The binder covers a helix and the adjoining loop on PhoB, the phosphate regulon transcriptional regulatory protein of Pseudomonadota. This surface is rich in charge: arginines and a lysine surround an exposed valine and an aspartate on the helix, while the loop offers a tyrosine, a valine and a glutamate.

The target sequence is: MGADDYITKPFSPRELVARLKAVLRRAGPTDGEAPIEVGGLLLDPISHRVTIDGKPAEMGPTEYRLLQFFMTHQERAYTRGQLLDQVWGGNVYVEERTVDVHIRRLRKALGDAYENLVQTVRGTGYRFSTKS

The starting design, a 66-residue minibinder, is: PVTEEDYLALMAQMKGSEKARRNRPEIYALHDRFWAAMDRRDADPDNVEARREAEALFARIRSLLQ

The two are predicted to dock like this:
């Protein structure tokens, strides 16, 4: 228990609210630090773990980064080139059709229940969406 | 048998290949057929035709860039 047993922390309701707001703000689509949840799909960027309905979903590092990008940028279609820039990095040469392989792997990792969140947008590329 | 890693390795060679740049439209047209065959093969391991088609399409894509 150590020295922490002797410390009485004055506890301001305003300070608590501010800390909760900071945590909730970090949970927004652009933060990338807070856990992100869509239905039973949970991505924890601190542990780099993904669970589906409480069970581990195994995937490679590229699939993880791709999922994280999608879950923080929902309801927007991205071209293969945009996904390369955002997920692989702007100066890494990778043929655009490589994205298709990683999308295929990501869908497999999400399984039948959640693969439909990663949608093909004909003529454009891919989108993460909870809508049909 | 052709794997996803074999395909990724082939795609990694495309930037450094002038032949691939010349043949990019043909390679892209074969890409969709290749993955459709791979999907059929993976869905039914006894589908010999899907397996053979995936192998043939991979070999053709490889010949267009090597």
């Amino acid at each position: 228990m150590g020295a922490d047993d002797y410390i009485t922390k004055p506890f301001s309701p305003r300070e608590l609210v501010a800390r909760l707001k900071a945590v909730l703000r970090r949970a927004g689509p652009t933060d990338g630090e807070a856990p992100i949840e869509v239905g039973g799909l949970l991505l924890d960027p601190i542990s780099h773990r993904v669970t589906i309905d409480g069970k581990p979903a195994e995937m490679g590092p590229t699939e993880y980064r791709l999922l994280q990008f999608f879950m923080t940028h929902q309801e927007r279609a991205y071209t293969r080139g945009q996904l390369l820039d955002q997920v692989w990095g702007g100066n890494v040469y990778v043929e655009e059709r490589t994205v298709d392989v990683h999308i295929r792997r990501l869908r497999k990792a999400l399984g039948d229940a959640y693969e439909n969140l990663v949608q093909t947008v004909r003529g454009t590329g891919y989108r993460f969406s909870t809508k049909s | 048998p052709v794997t996803e890693e074999d395909y990724l390795a082939l795609m990694a060679q495309m930037k450094g290949s002038e032949k691939a740049r010349r043949n990019r439209p043909e390679i892209y047209a074969l890409h969709d057929r290749f993955w459709a065959a791979m999907d059929r093969r993976d869905a039914d391991p006894d589908n010999v035709e899907a397996r053979r088609e995936a192998e043939a399409l991979f070999a053709r894509i490889r010949s267009l860039l090597q």

The binder meets this surface with its first two helices and the loop between them. Each variant is made from the baseline, the best design so far, and compared with it. Every replacement is in the binder, and residues numbered above 66 belong to the target. All structures and binding outcomes here come from prediction, and none from measurement.

If Y is changed to R at position 28, is the predicted binding stronger or weaker?

Much weaker. Y28, on the binder's second helix, hydrogen bonds to the target's E95 and rests against E95 and R97. With arginine, the model finds no reliable placement for the binder. The likely cost is the loss of tyrosine's ring and hydroxyl, perhaps compounded by a positive charge beside R97. The starting design remains the baseline.

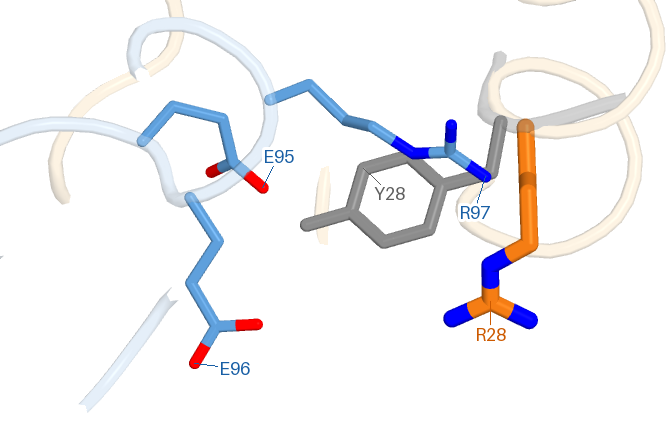
Y to R at position 28, overlaid on the earlier pose, with the old side chain gray, the new one orange and target residues E95, E96 and R97 blue. Each close-up shows one of several predicted models, with close polar atoms joined by dashes; only those that persist from model to model count as bonds in the text.

Should K to E at position 15 be considered a predicted gain in binding?

No, the effect is about neutral. The lysine in the binder's loop lies against the target's Y93, and glutamate does the same, which suggests that charge matters little to this contact. Elsewhere, the binder's L8 loses touch with T98. The replacement is not kept.

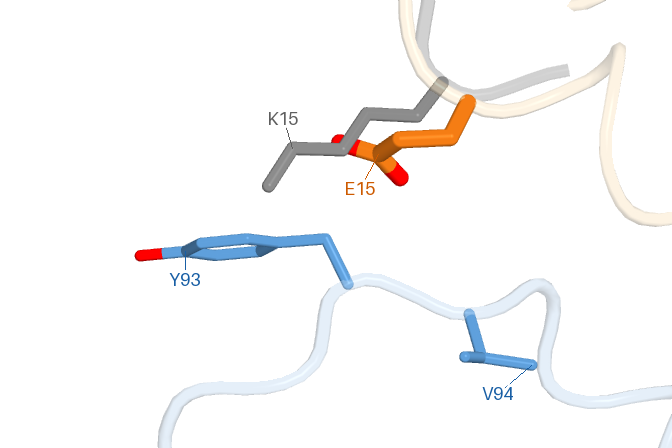
K to E at position 15, beside target residues Y93 and V94.

Does L to F at position 8 sacrifice predicted binding strength?

Yes, a great deal. L8, on the first helix, nestles among the target's T98, V101 and H102. With phenylalanine, no dependable complex emerges, plausibly because the larger, rigid ring cannot fit where leucine does. Leucine stays.

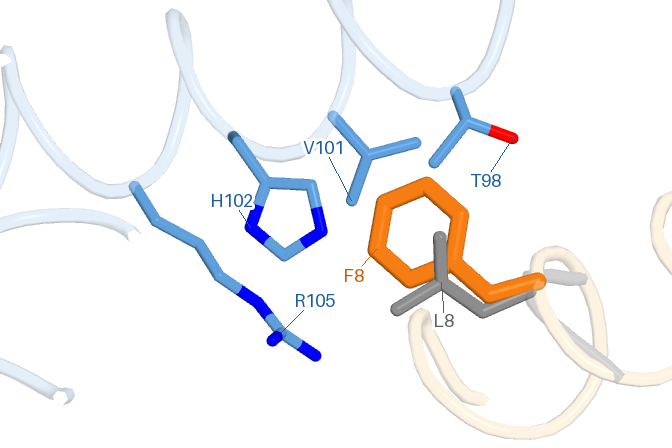
L to F at position 8, overlaid on the earlier pose, with target residues T98, V101, H102 and R105.

Is E to D at position 4 expected to enhance binding to the target?

Yes, greatly. The glutamate on the first helix leans on the target's R105 and forms a salt bridge with it. Aspartate gives up that packing but bridges to both R104 and R105, while the binder's L8 leaves T98. Being one carbon shorter, it may hold the same charge in a better place between the arginines. This variant becomes the baseline.

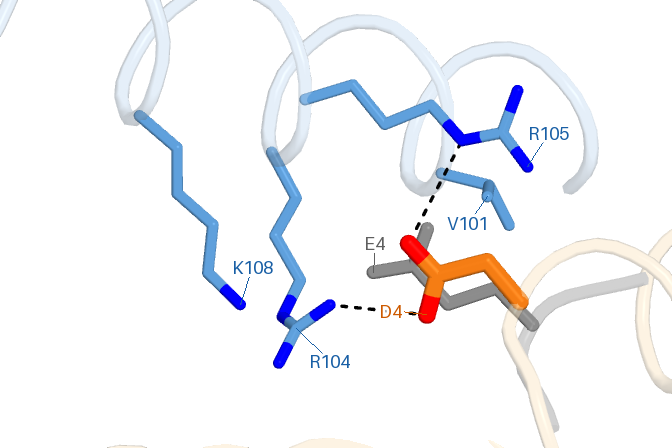
E to D at position 4, with target residues V101, R104, R105 and K108.

Where does a variant with Y to W at position 28 and M to Y at position 38 land relative to the baseline?

Below it in predicted binding. Tryptophan still touches the target's E95 but lacks tyrosine's hydrogen bond to it and the packing against R97. Position 38, also on the second helix, only grazes R104 before and after. Other contacts shift: the binder's D4 loses its bridge to R105 and M14 and K15 leave the target loop, while D4, L8 and H31 gain packing. Losing Y28 is a plausible cause, though the two replacements are not tested apart. Neither is kept.

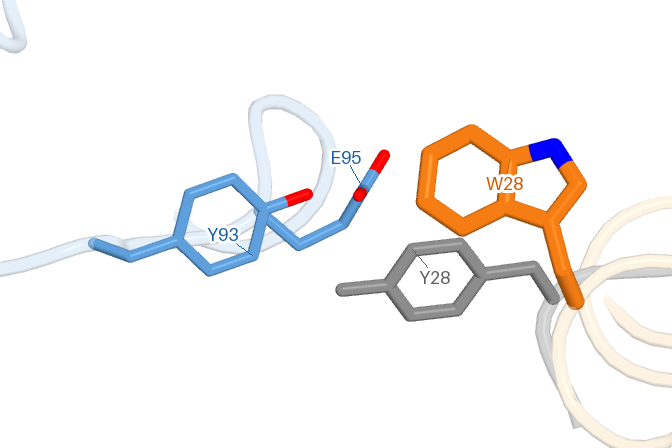
Y to W at position 28, with the old binder overlaid on the new pose, near target residues Y93 and E95.

If K is changed to P at position 15, is the result modelled as a stronger or weaker binder?

Stronger. Where lysine touches only the target's Y93, proline lies against both Y93 and V94. Its compact ring may suit these side chains and also stiffen the binder's loop. The gain comes despite lost salt bridges from the binder's D4 to R104 and from its R24 to E95. P15 joins D4 in the baseline.

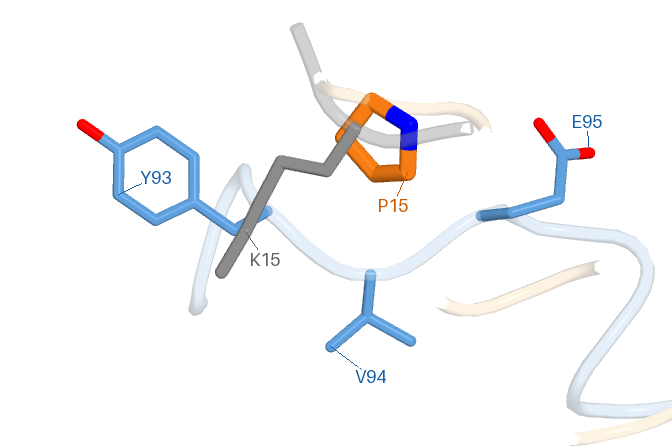
K to P at position 15, with target residues Y93, V94 and E95.

Does D to W at position 32 count as a predicted gain in binding?

No, it is a large loss. D32, on the second helix, forms a salt bridge with the target's R97 while sitting near the like-charged D100. Tryptophan would remove that repulsion, yet the variant cannot be placed with confidence. A bulky, largely nonpolar side chain probably suits this charged spot poorly. The baseline stands.

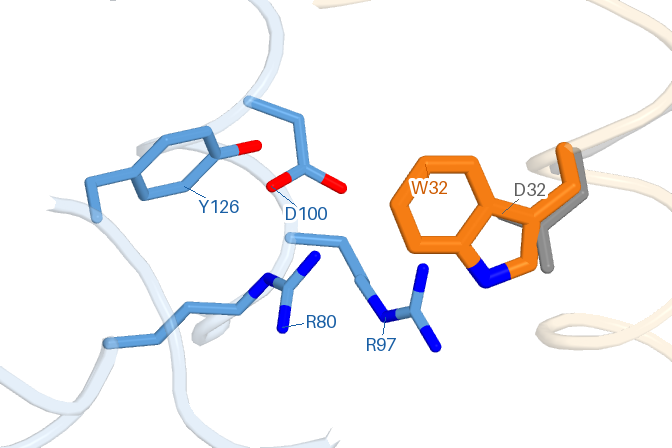
D to W at position 32, overlaid on the earlier pose, with target residues R80, R97, D100 and Y126.

With D4 and P15 in the binder, does Y to R at position 28 sacrifice computed binding strength?

Yes, heavily again. The baseline's tyrosine still hydrogen bonds to the target's E95 and packs against E95 and R97, and arginine again leaves no trustworthy pose. The improvements elsewhere apparently cannot compensate, so Y28 stays.

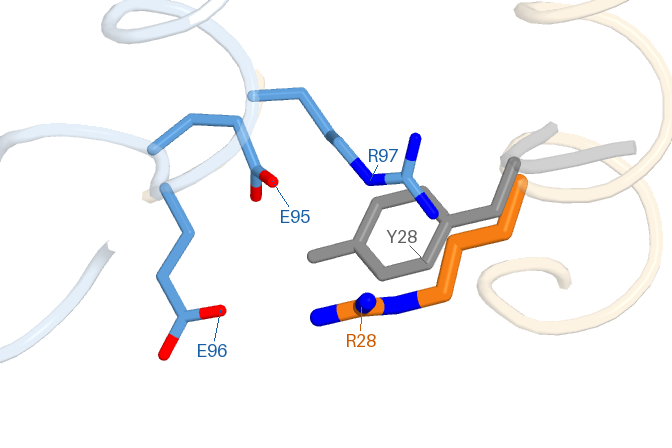
Y to R at position 28, overlaid on the baseline pose, with target residues E95, E96 and R97.

Does Y to Q at position 28 enhance predicted binding?

No, it sharply reduces it. Glutamine hydrogen bonds to the target's R97 instead of E95 and supplies none of the ring's packing. The binder's nearby H31 also loses its hydrogen bond and packing with D100, although D4 gains contact with V101 and L8 with T98. A polar group alone seems a poor substitute for tyrosine, and the variant is set aside.

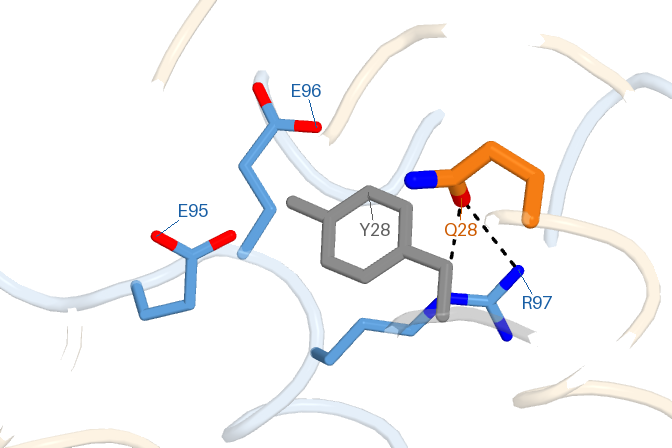
Y to Q at position 28, with target residues E95, E96 and R97.

Where does the prediction put E to L at position 5, combined with D to L at position 32?

Far below the baseline. The binder's E5, on the first helix, pairs with the target's R105, and D32 pairs with R97. Leucine can form neither salt bridge, and the model settles on no convincing complex. Removing two acids that face arginines may spoil the charge match, but neither replacement can be singled out. Both are dropped.

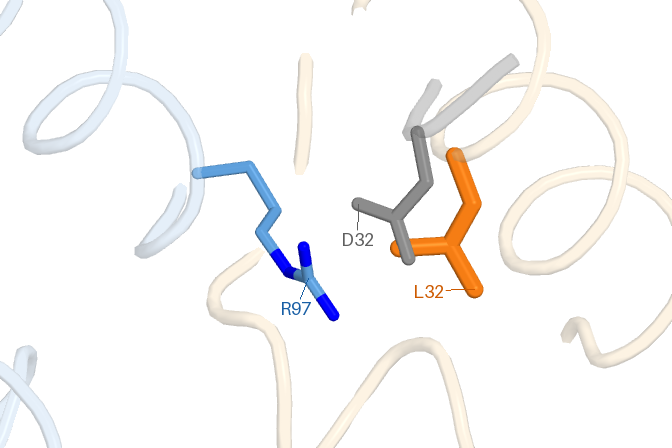
D to L at position 32, overlaid on the earlier pose, beside target residue R97.

If M is changed to L at position 11 and W to M at position 35, is the expected binding stronger or weaker?

Stronger. On the first helix, M11 brushes the target's E95, R97 and T98, and leucine adds a faint touch on V101. On the second, W35 packs against V101 and R104, and methionine reaches D100 as well. The binder's D4 switches its salt bridge from R105 to R104 and gains packing against V101 and R105, while D32 loses its bridge to R97. Flexible methionine may follow the target helix more closely, but the credit belongs to the pair. Both enter the baseline.

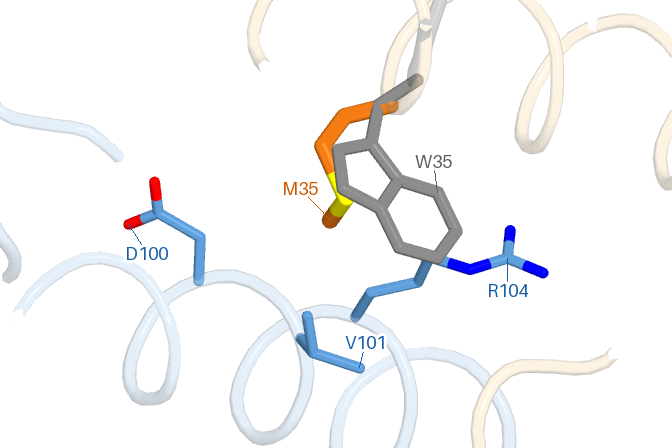
W to M at position 35, with target residues D100, V101 and R104.

Should P to L at position 15 be considered a gain in modelled binding?

No, it is roughly neutral. Proline now lies against the target's Y93, V94 and E95, and leucine covers the same residues, while the binder's L11 gains contact with R97. This suggests that nonpolar packing, more than proline's rigidity, is what helps here. The baseline keeps proline.

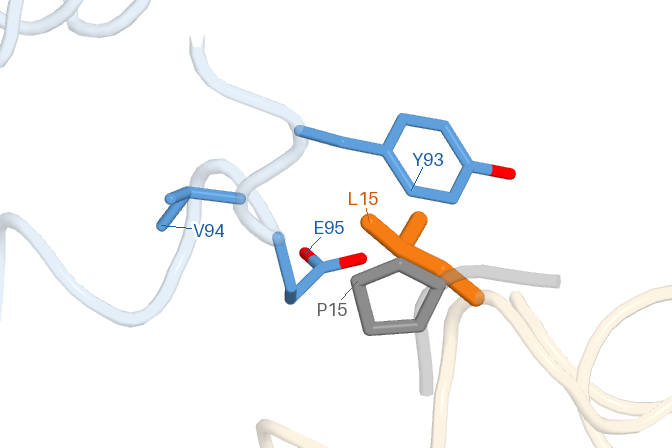
P to L at position 15, with target residues Y93, V94 and E95.

Do G to P at position 16 and M to L at position 38 together sacrifice predicted strength?

No, strength is about preserved. G16 in the binder's loop skims the target's Y93, and proline there makes no lasting contact. At position 38, leucine rests against R104 as methionine now does. With the interface largely unchanged, neither replacement is carried forward.

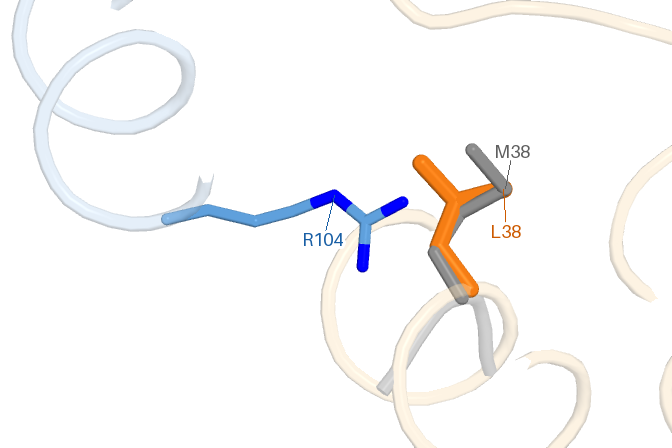
M to L at position 38, beside target residue R104.

Does the variant with M to Q at position 14 and P to L at position 15 enhance computed binding?

No, it greatly reduces it. M14, at the end of the first helix, packs against the target's E95, and P15 against Y93, V94 and E95. With both replaced, the binder has no reliable pose. Since L15 alone is tolerated, suspicion falls on glutamine or on the combination, though the contacts do not reveal why. The baseline is unchanged.

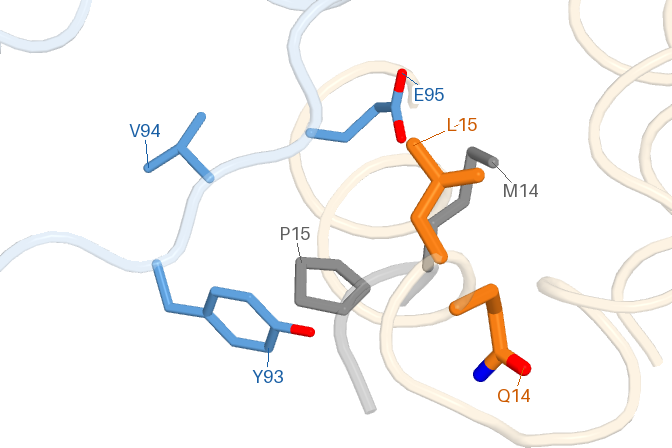
M to Q at position 14 and P to L at position 15, overlaid on the earlier pose, with target residues Y93, V94 and E95.

Where does M to R at position 14 land relative to the baseline?

About on par in predicted binding. Arginine gives up methionine's packing against the target's E95 and finds no steady partner, and the binder's P15 slips off V94. Those contacts appear dispensable here. Methionine is retained.

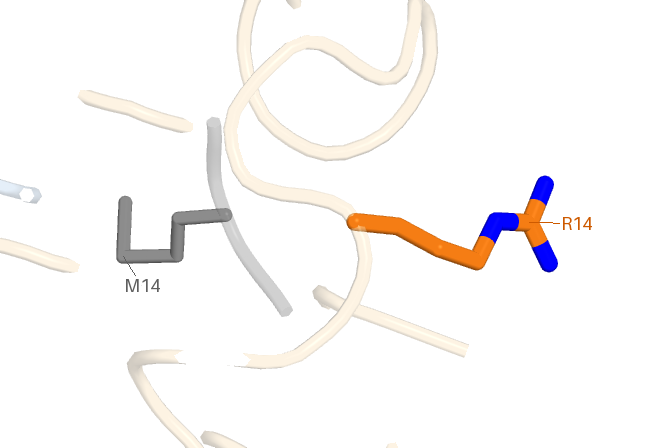
M to R at position 14, with the old binder overlaid on the new pose and no target residue close enough to draw.

If D is changed to G at position 46, is the predicted binding stronger or weaker?

Neither; it is comparable to before. This binder loop position makes no persistent contact with the target as either aspartate or glycine, which probably explains the indifference. The replacement is not adopted.

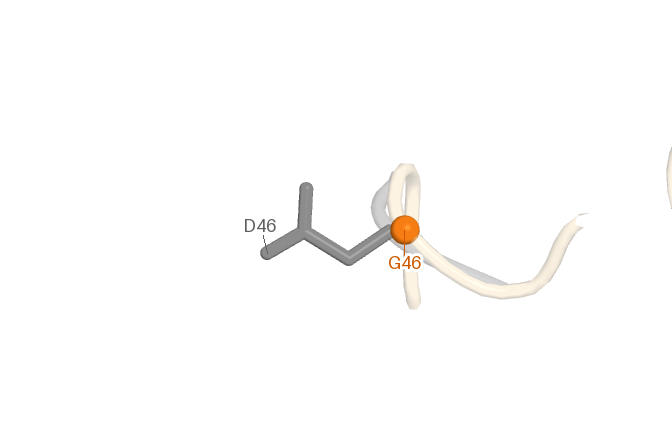
D to G at position 46, with no target residue close enough to draw.

Does M to K at position 14 qualify as a predicted gain in binding?

No, it is about neutral. Like arginine, lysine loses the contact with the target's E95, and the binder's P15 again parts from V94. Losing methionine's packing is therefore unlikely to explain, on its own, the result for the glutamine and leucine pair. M14 stays.

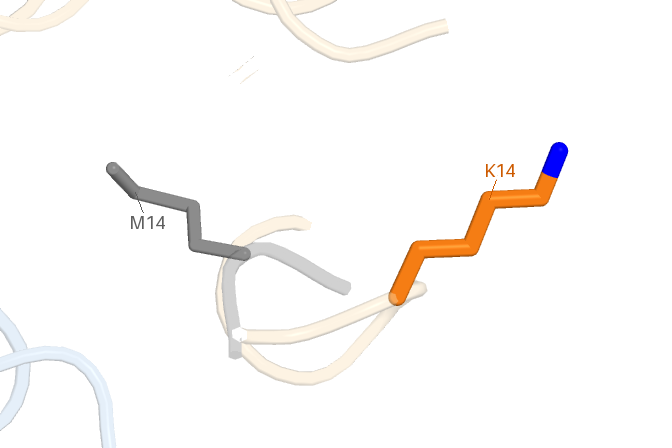
M to K at position 14, with the old binder overlaid on the new pose and no target residue near enough to show.

The best design overall carries E to D at position 4, M to L at position 11, K to P at position 15 and W to M at position 35. It is predicted to bind far better than the start, and its interface is modelled with confidence.

Its sequence is: PVTDEDYLALLAQMPGSEKARRNRPEIYALHDRFMAAMDRRDADPDNVEARREAEALFARIRSLLQ

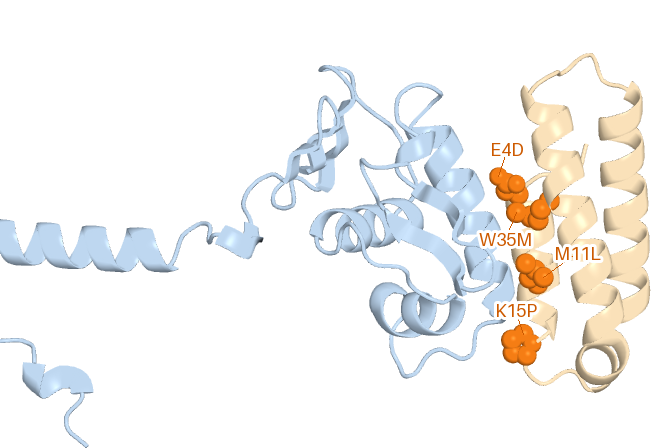
The whole final complex, with the target pale blue, the binder pale orange and the side chains that differ from the start as orange spheres.

What does this target want from a binder?

The predictions favor acidic side chains facing the target's R104, R105 and K108. The binder supplies D4, E5, D39 and D42, and at position 4 aspartate does much better than glutamate. Alongside these charges, its Y7, L8 and M35 cover the target's V101, with M35 favored in combination with L11, while H31 hydrogen bonds to D100.

At the target loop, the predictions favor tyrosine at binder position 28, where it both packs against E95 and R97 and hydrogen bonds to E95. None of the alternatives tried reproduces that combination. Position 15 does best with a nonpolar side chain, proline or leucine, against Y93 and V94. Position 14 accepts methionine, arginine or lysine, and glycine at position 46 makes little difference.

The predictions argue against replacing Y28, enlarging L8 to phenylalanine or putting tryptophan at position 32. They also disfavor two combinations: leucines at both 5 and 32, and glutamine at 14 with leucine at 15.